Side-chain substitutions in a minibinder against a Mesonia blue-light sensor

The starting design is a helical minibinder of 74 residues that lays its second and third helices across several strands and a helix of its target, a Mesonia protein of the "sensors of blue-light using FAD" family. All structures here, and all gains, losses and neutral effects, are computed rather than measured.

Target sequence: MRHAICYLSNSNLNFTKEEILKLLIATQEKYEKRNIKGVFLYSERNVFQIIEGETKEVLALWEEKQNDKRHKNIIKIFEEELKTSPFDSYICEYISDDDKFNTEKVNRLHHHLRLLEDKPRNAAEEILKLFLKSR

Starting binder sequence: LSERQKLKEEIKNMPSARAQFLSGMLKKDNPEVEEQLVKLLRAVAEYYRDSLGELDIAEELEEIADLVEEIAKQ

Co-folded model of the target and the binder:
């Protein structure tokens, strides 16, 4: 049985670009070992994340997130059981004004969101638009 | 204080983590952010109301959406 949680938060840390990229690599490696899939998007100290995987692992990770002092102001956007995984990996993206790959990143993110039900998919797509415009 | 600033302060003074997150996104005046934020808040409120049955949270999100929408009109 698979489970997904989608949330927003604010980073408590003011990362340099280099520090953000290291965080993304470390996060992707950590979650792949736990068979967690989904999306991590960072822009302007705002975090958007979907964690998806085996229900017990996702709920354990969610508790870790609630206690993680590196971020604050957590908003759970949706939570659902999934029949099939929309994700083949854990995708981490950093969106900045000068990134020539933003279109490719956006297309990959939209592709990952396709298997979500209509209401959670709509909410996640609006968040993506918001992150792109707030830059 | 301008009406715009009064509305932003109203959101900032709401006691929830949701209001605190959203007040951060409103620090810079940006009509496109304001518009997209209203759309997001109403979609999430609908989800909380219709799918989760969390009526109090849904009402809070709609209240914040109304305030952001009023900010956008200033």
């Amino acid at each position: 049985m698979r489970h997904a949680i989608c949330y927003l938060s604010n980073s408590n840390l003011n990362f340099t670009k280099e520090e953000i990229l290291k965080l993304l690599i470390a996060t992707q490696e950590k979650y792949e070992k736990r068979n967690i899939k989904g999306v991590f998007l960072y822009s302007e100290r705002n975090v958007f994340q979907i964690i998806e995987g085996e229900t017990k692992e996702v709920l354990a990770l969610w508790e870790e997130k609630q206690n993680d002092k590196r971020h604050k102001n957590i908003i759970k956007i949706f939570e659902e059981e999934l029949k099939t995984s929309p994700f083949d990996s854990y995708i981490c993206e950093y969106i900045s004004d000068d990134d020539k790959f933003n279109t490719e990143k956006v297309n990959r993110l939209h592709h990952h969101l396709r298997l979500l039900e209509d209401k959670p998919r709509n909410a996640a797509e609006e968040i993506l638009k918001l992150f792109l415009k707030s830059r | 204080l301008s009406e715009r600033q009064k509305l932003k302060e109203e959101i900032k003074n709401m006691p929830s983590a949701r209001a605190q997150f959203l007040s951060g996104m409103l620090k810079k005046d940006n009509p496109e952010v304001e518009e997209q934020l209203v759309k997001l808040l109403r979609a999430v409120a609908e989800y909380y109301r219709d799918s989760l049955g969390e009526l109090d949270i849904a009402e809070e999100l709609e209240e914040i959406a109304d305030l952001v929408e009023e900010i956008a009109k200033q």

On binder helix 2, Ala17 touches target Asn73, Arg18 lies against target Ile75, Phe21 covers target Leu8, Ser9, Asn10 and Ile75, and Met25 meets target Leu130. On helix 3, Val33, Gln36, Leu37 and Leu40 follow the target helix from Ile127 to Ser134, while binder Val44, Tyr47 and Tyr48 meet the target strand from Lys76 to Glu79. Each mutant is made from and compared with the reference, meaning the best design so far.

M25F likely leaves the binder neither tighter nor looser than the starting design. The ring keeps methionine's contact with target Leu130 and also reaches target Asn46. Elsewhere, binder Gln36 picks up target Lys129 and binder Ala17 leaves target Asn73. Either hydrophobic side chain seems adequate here, and the reference is unchanged.

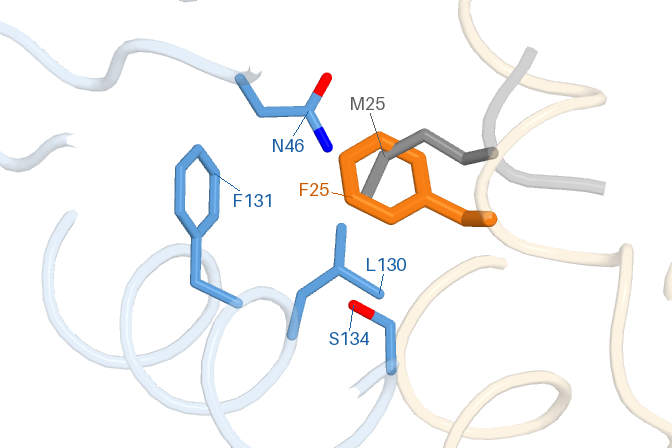
M25F beside target Asn46, Leu130, Phe131 and Ser134, with the old side chain gray, the new one orange and target residues blue. Only one of the repeated predictions is pictured each time, with dashes for its possible hydrogen bonds; the description keeps to bonds found in a majority of the models.

For M25F together with L40A, the prediction is greatly improved binding. Binder Phe25 rests on target Leu130 and Ser134. Binder Ala40 keeps leucine's contact with target Ile127 and adds Glu126, whose side chain and backbone now hydrogen-bond to binder Gln36. Since M25F alone is neutral, the gain points to L40A, at least alongside Phe25. The smaller side chain probably lets the binder and target helices settle closer. This double mutant becomes the reference.

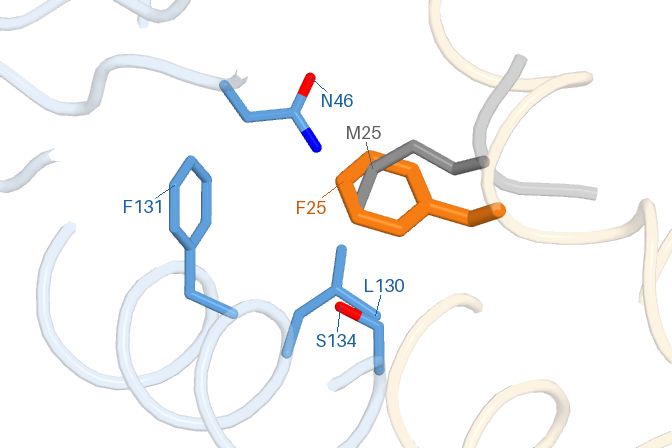
The M25F substitution of the double mutant, with target Asn46, Leu130, Phe131 and Ser134.

With Y48H in place, the binder is predicted to engage the target better than the reference does. Histidine on helix 3 keeps the hydrogen bond to the backbone of target Lys76 but gives up tyrosine's packing against Lys76 and Ile77. Binder Glu54 gains a salt bridge to that lysine, and binder Leu22 reaches target Ile75, so the smaller ring may help by letting other residues approach. His48 is carried forward.

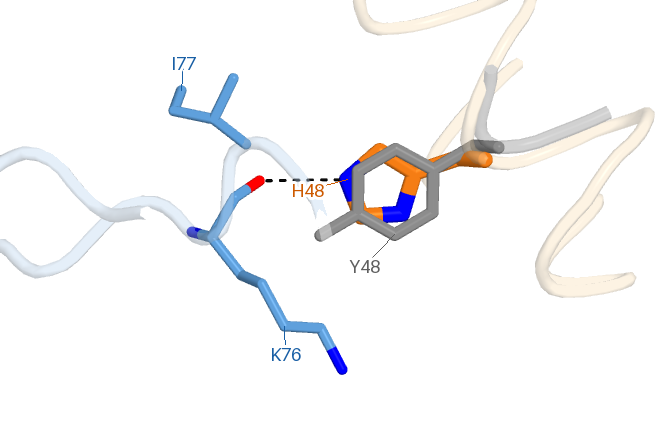
Y48H with target Lys76 and Ile77.

Introduced into this binder, F25W is a neutral change for predicted binding. The indole retains the contacts with target Leu130 and Ser134 and extends to Asn46 and Phe131. There appears to be room for a larger ring at this point on helix 2, but no clear reward for filling it. The reference keeps Phe25.

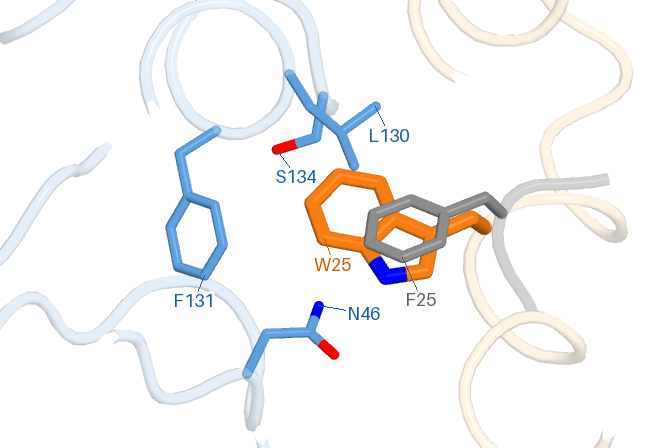
F25W among target Asn46, Leu130, Phe131 and Ser134.

The sequence containing F21V and V44I is expected to bind more loosely. Binder Val21 loses the ring's contact with target Ser9, while binder Ile44 touches target Ile77 and Ile127 just as valine does. Binder Ala40 and Ala43 also part from target Ile127 and Glu126, respectively. Thinner coverage of the strands or extra bulk under helix 3 could be responsible, and neither substitution is kept.

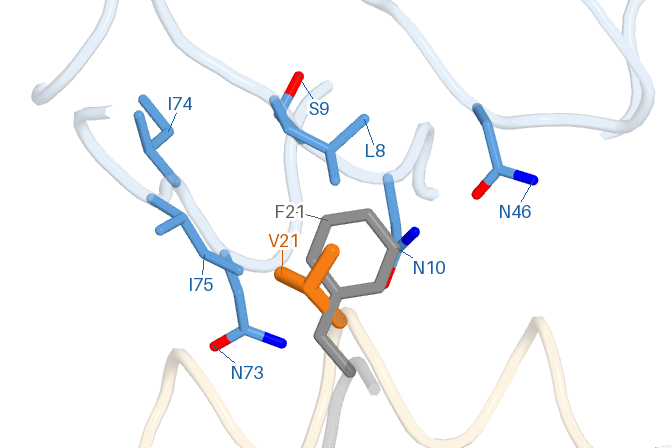
F21V with target Leu8, Ser9, Asn10, Asn73 and Ile75.

Y47F likely makes the binder looser than the reference. Binder Tyr47, on helix 3, hydrogen-bonds to the backbone of target Glu79 and to Glu80. Phenylalanine still sits against target Phe78, Lys119 and Pro120, but without the hydroxyl it loses those bonds. A new salt bridge from binder Contact position 50, an aspartate, to target Lys119 apparently cannot compensate. Tyr47 stays.

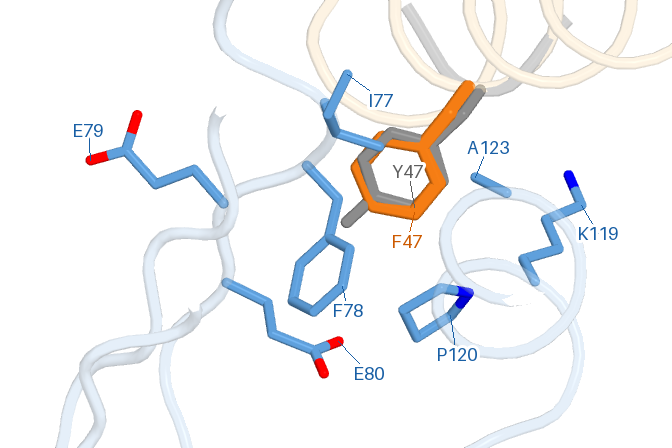
Y47F with target Phe78, Glu79, Glu80, Lys119 and Pro120.

The computed result for D50Y is essentially unaltered binding. Binder Asp50, on helix 3, only grazes target Lys119, and tyrosine finds no lasting contact at all. A large side chain seems to add little at the margin of the interface, and the substitution is not retained.

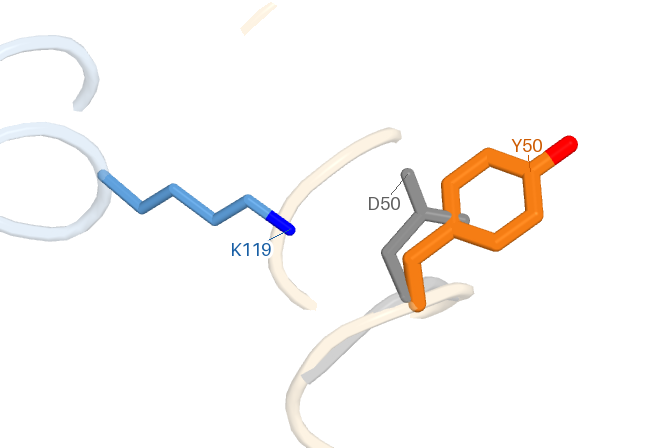
D50Y and target Lys119.

With R18Y and L22F in place on helix 2, modelled engagement of the target is better than the reference's. Binder Tyr18 stays against target Ile75 and adds a hydrogen bond to the backbone of Lys76. Where binder Leu22 touches only target Ile75, phenylalanine also reaches Leu8, Ile127 and Leu130, spanning strands and helix. Binder Phe21 and Phe25 both gain target Phe131, although the salt bridge from binder Glu54 is lost. Fuller hydrophobic packing is a plausible cause, but neither substitution is tested alone. Both enter the reference.

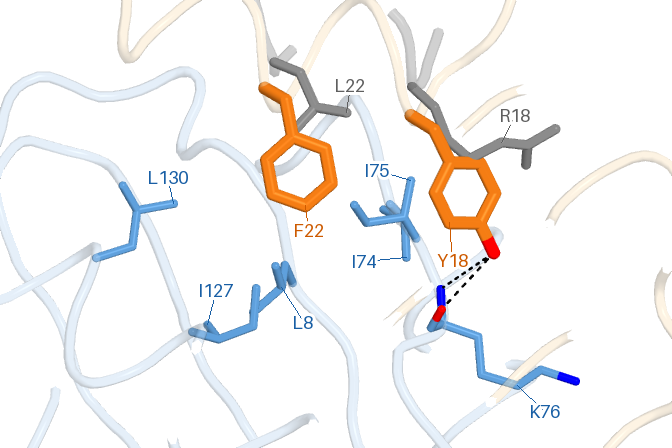
R18Y and L22F with target Leu8, Ile75, Lys76, Ile127 and Leu130.

Introduced together on helix 3, V33A and A40D are a large setback for predicted binding. Binder Ala33 keeps target Ser134 but no longer reaches Lys133. Binder Asp40 brings a negative charge close to target Glu126 and presses against the hydrophobic Ile127 and Leu130. Repulsion and the cost of burying a carboxylate are likely contributors, though the shorter side chain at position 33 may share the blame. The mutant is set aside.

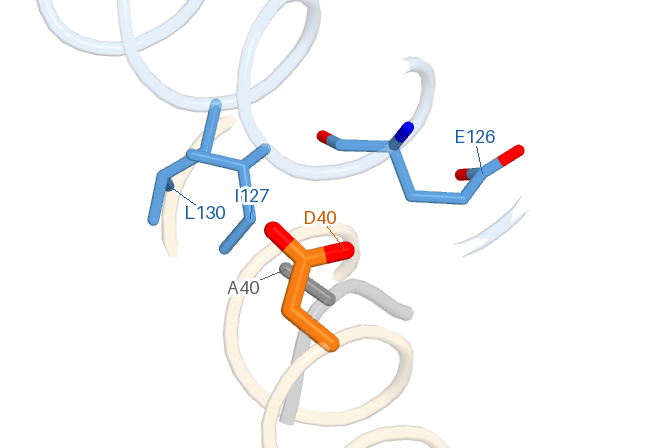
A40D facing target Glu126, Ile127 and Leu130.

Y18F likely makes binding neither tighter nor looser. The ring still lies on target Ile75, while the hydrogen bond to the backbone of target Lys76 disappears. This hydroxyl therefore seems dispensable, unlike that of binder Tyr47: the same chemical change can matter at one site and not at another. Tyr18 remains in the reference.

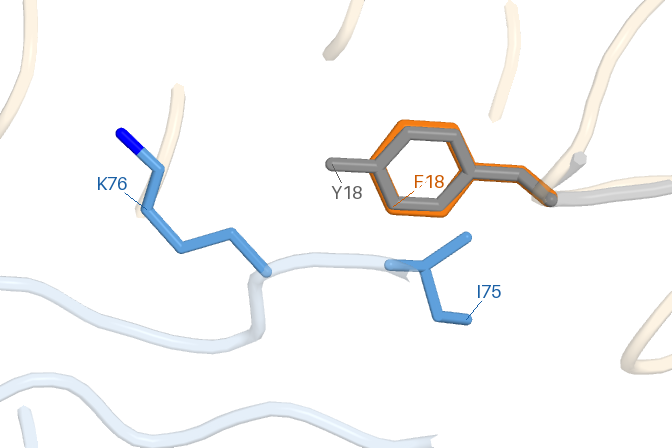
Y18F with target Ile75 and Lys76.

For Q36W, the prediction is impaired binding. Tryptophan preserves glutamine's packing along target Lys129, Leu130 and Lys133, but forfeits the hydrogen bonds to the side chain and backbone of target Glu126. Binder Glu32 gains a salt bridge to target Lys133, which does not offset the change. This helix 3 position appears to need a polar link to the glutamate, and Gln36 is kept.

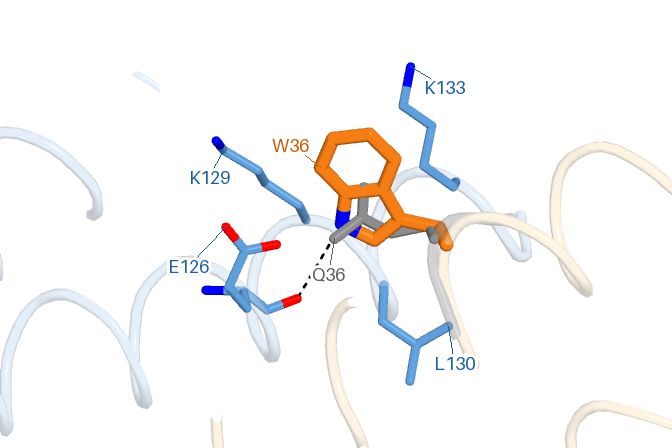
Q36W along target Glu126, Lys129, Leu130 and Lys133.

With F21I and Y47W in place, the binder is expected to engage the target less well than the reference. Binder Ile21 holds target Leu8, Ser9, Asn73 and Ile75 but falls short of Asn10, Asn46 and Phe131. Binder Trp47 packs much as tyrosine does, without the hydrogen bonds to target Glu79 and Glu80. Both losses resemble those in earlier mutants at these positions, and their shares cannot be separated. Neither substitution is adopted.

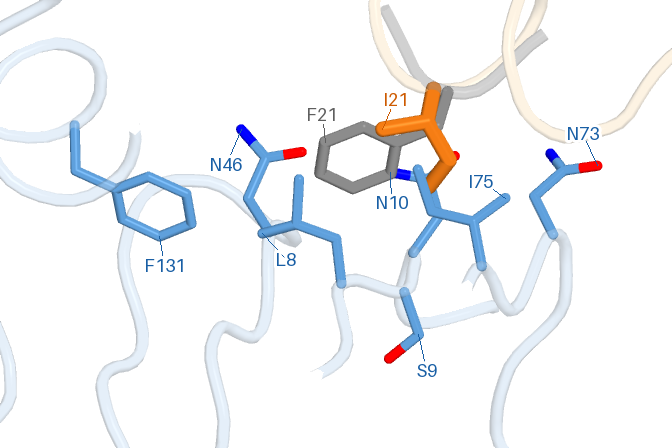
F21I with target Leu8, Ser9, Asn10, Asn46, Asn73, Ile75 and Phe131.

Placed in the reference, L37H is computed to be neutral for binding. Histidine touches target Leu130 as leucine does, although binder Phe22 loses its contact with target Leu8. This helix 3 site seems to tolerate a more polar side chain of broadly similar size. With nothing gained, Leu37 stays.

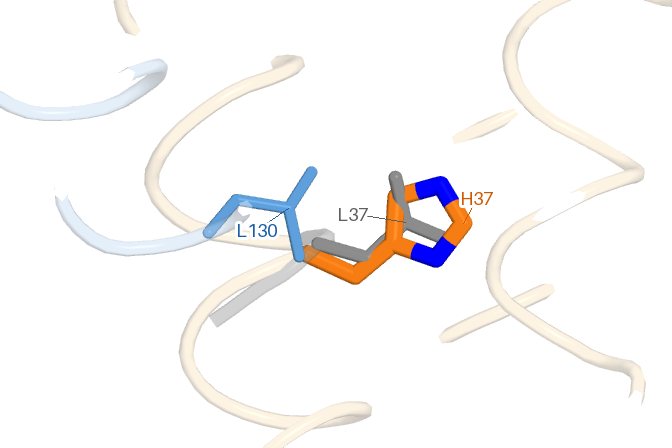
L37H next to target Leu130.

The sequence containing A40H is predicted to bind far more loosely. Binder Ala40 touches only target Glu126 in the reference, whereas histidine also meets Ile127 and Leu130. Helix 2 of the binder suffers: Tyr18 loses its bond to target Lys76, Phe21 leaves target Phe131, and Phe22 leaves target Ile127. Bulk at position 40 probably wedges the proteins apart, which also fits the poorer designs carrying leucine or aspartate there. Ala40 is retained.

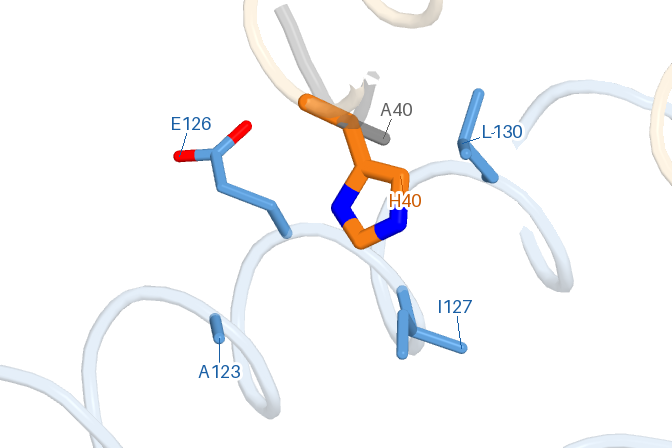
A40H facing target Ala123, Glu126, Ile127 and Leu130.

P15D with A17P likely leaves the binder about as tight as the reference. Binder position 15 lies in a loop and has no persistent target contact as either residue. On helix 2, binder Pro17 keeps alanine's contact with target Asn73 and adds Ile75. That extra touch brings no evident benefit, and the reference stands.

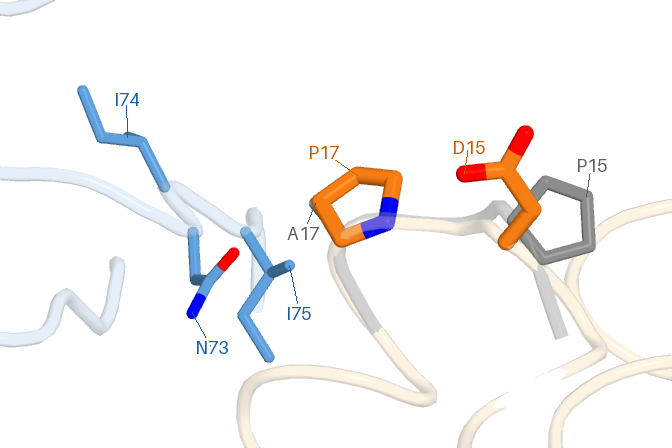
P15D and A17P with target Asn73, Ile74 and Ile75.

The modelled result for Q36R with I64L is unaltered binding. Binder Arg36 replaces glutamine's hydrogen bonds to target Glu126 with a salt bridge, but also sits near the like charge of target Lys129. Binder Glu32 pairs with target Lys133, and binder position 64, on helix 4, stays out of the interface. Unlike tryptophan, arginine maintains a polar link to the glutamate, which may explain why it is tolerated. Neither substitution is carried forward.

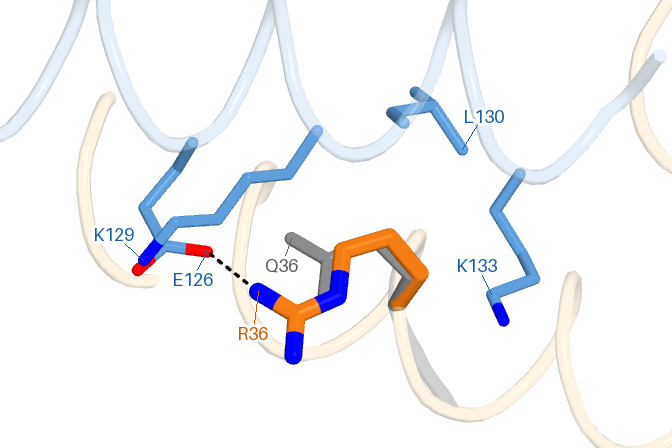
Q36R along target Glu126, Lys129, Leu130 and Lys133.

With Y18D and F22R in place, predicted engagement of the target is far worse than the reference's. Binder Asp18 still touches target Ile75 but makes no bond to Lys76. Binder Arg22 likewise keeps only target Ile75, abandoning Leu8, Ile127 and Leu130, and binder Phe21 loses target Phe131. Since Y18F sheds the same hydrogen bond harmlessly, the likelier cause is the exchange of aromatic rings for charged groups on a hydrophobic surface. The reference keeps both rings.

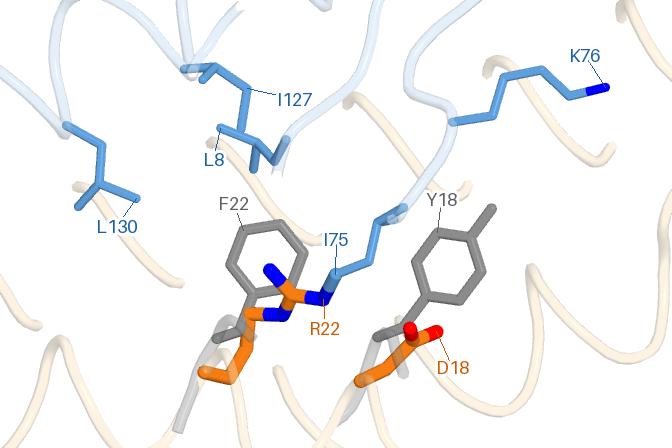
Y18D and F22R with target Leu8, Ile75, Lys76, Ile127 and Leu130.

Introduced into this binder, V33L is expected to be neutral for binding. Leucine on helix 3 meets target Lys133 and Ser134 just as valine does. The longer side chain finds no new partner, and Val33 stays.

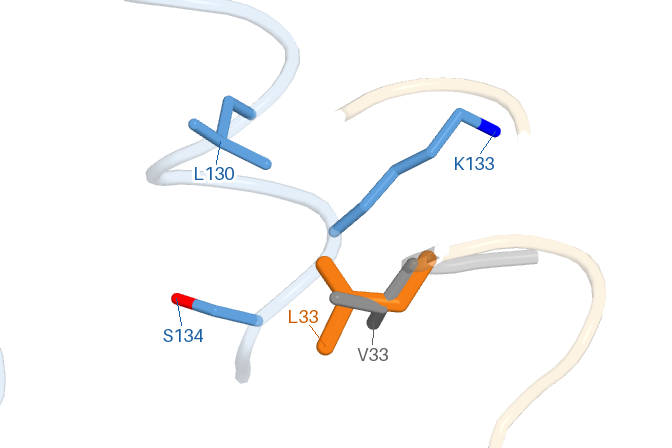
V33L with target Leu130, Lys133 and Ser134.

The best design overall carries R18Y, L22F, M25F, L40A and Y48H. It is predicted to bind far better than the starting design, and its interface is modelled with confidence.

Final binder sequence: LSERQKLKEEIKNMPSAYAQFFSGFLKKDNPEVEEQLVKALRAVAEYHRDSLGELDIAEELEEIADLVEEIAKQ

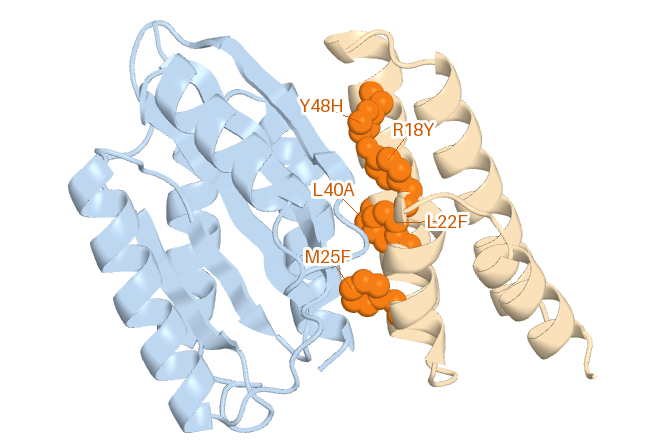
The final complex, with the target pale blue, the binder pale orange and the side chains that differ from the start as orange spheres.

The predictions favor an aromatic face on binder helix 2, covering the hydrophobic patch of target Leu8, Ile75, Ile127, Leu130 and Phe131. Binder Phe21 and Phe22 supply the broadest packing, with tyrosine or phenylalanine at 18 and phenylalanine or tryptophan at 25, where methionine does equally well in the starting design. Smaller branched residues at 21 and charges at 18 and 22 look best avoided, though that evidence comes from double mutants.

On binder helix 3, the predictions favor a very small residue at 40, with alanine the best of those tried. They also favor glutamine or arginine at 36 to pair with target Glu126, tyrosine at 47 to hydrogen-bond to target Glu79 and Glu80, and histidine over tyrosine at 48, beside the backbone of target Lys76. Binder positions 15, 17, 33, 37, 50 and 64 each accept at least one alternative without benefit. The main things to avoid on this helix are bulk or negative charge at 40, loss of the polar link at 36, and removal of the hydroxyl at 47.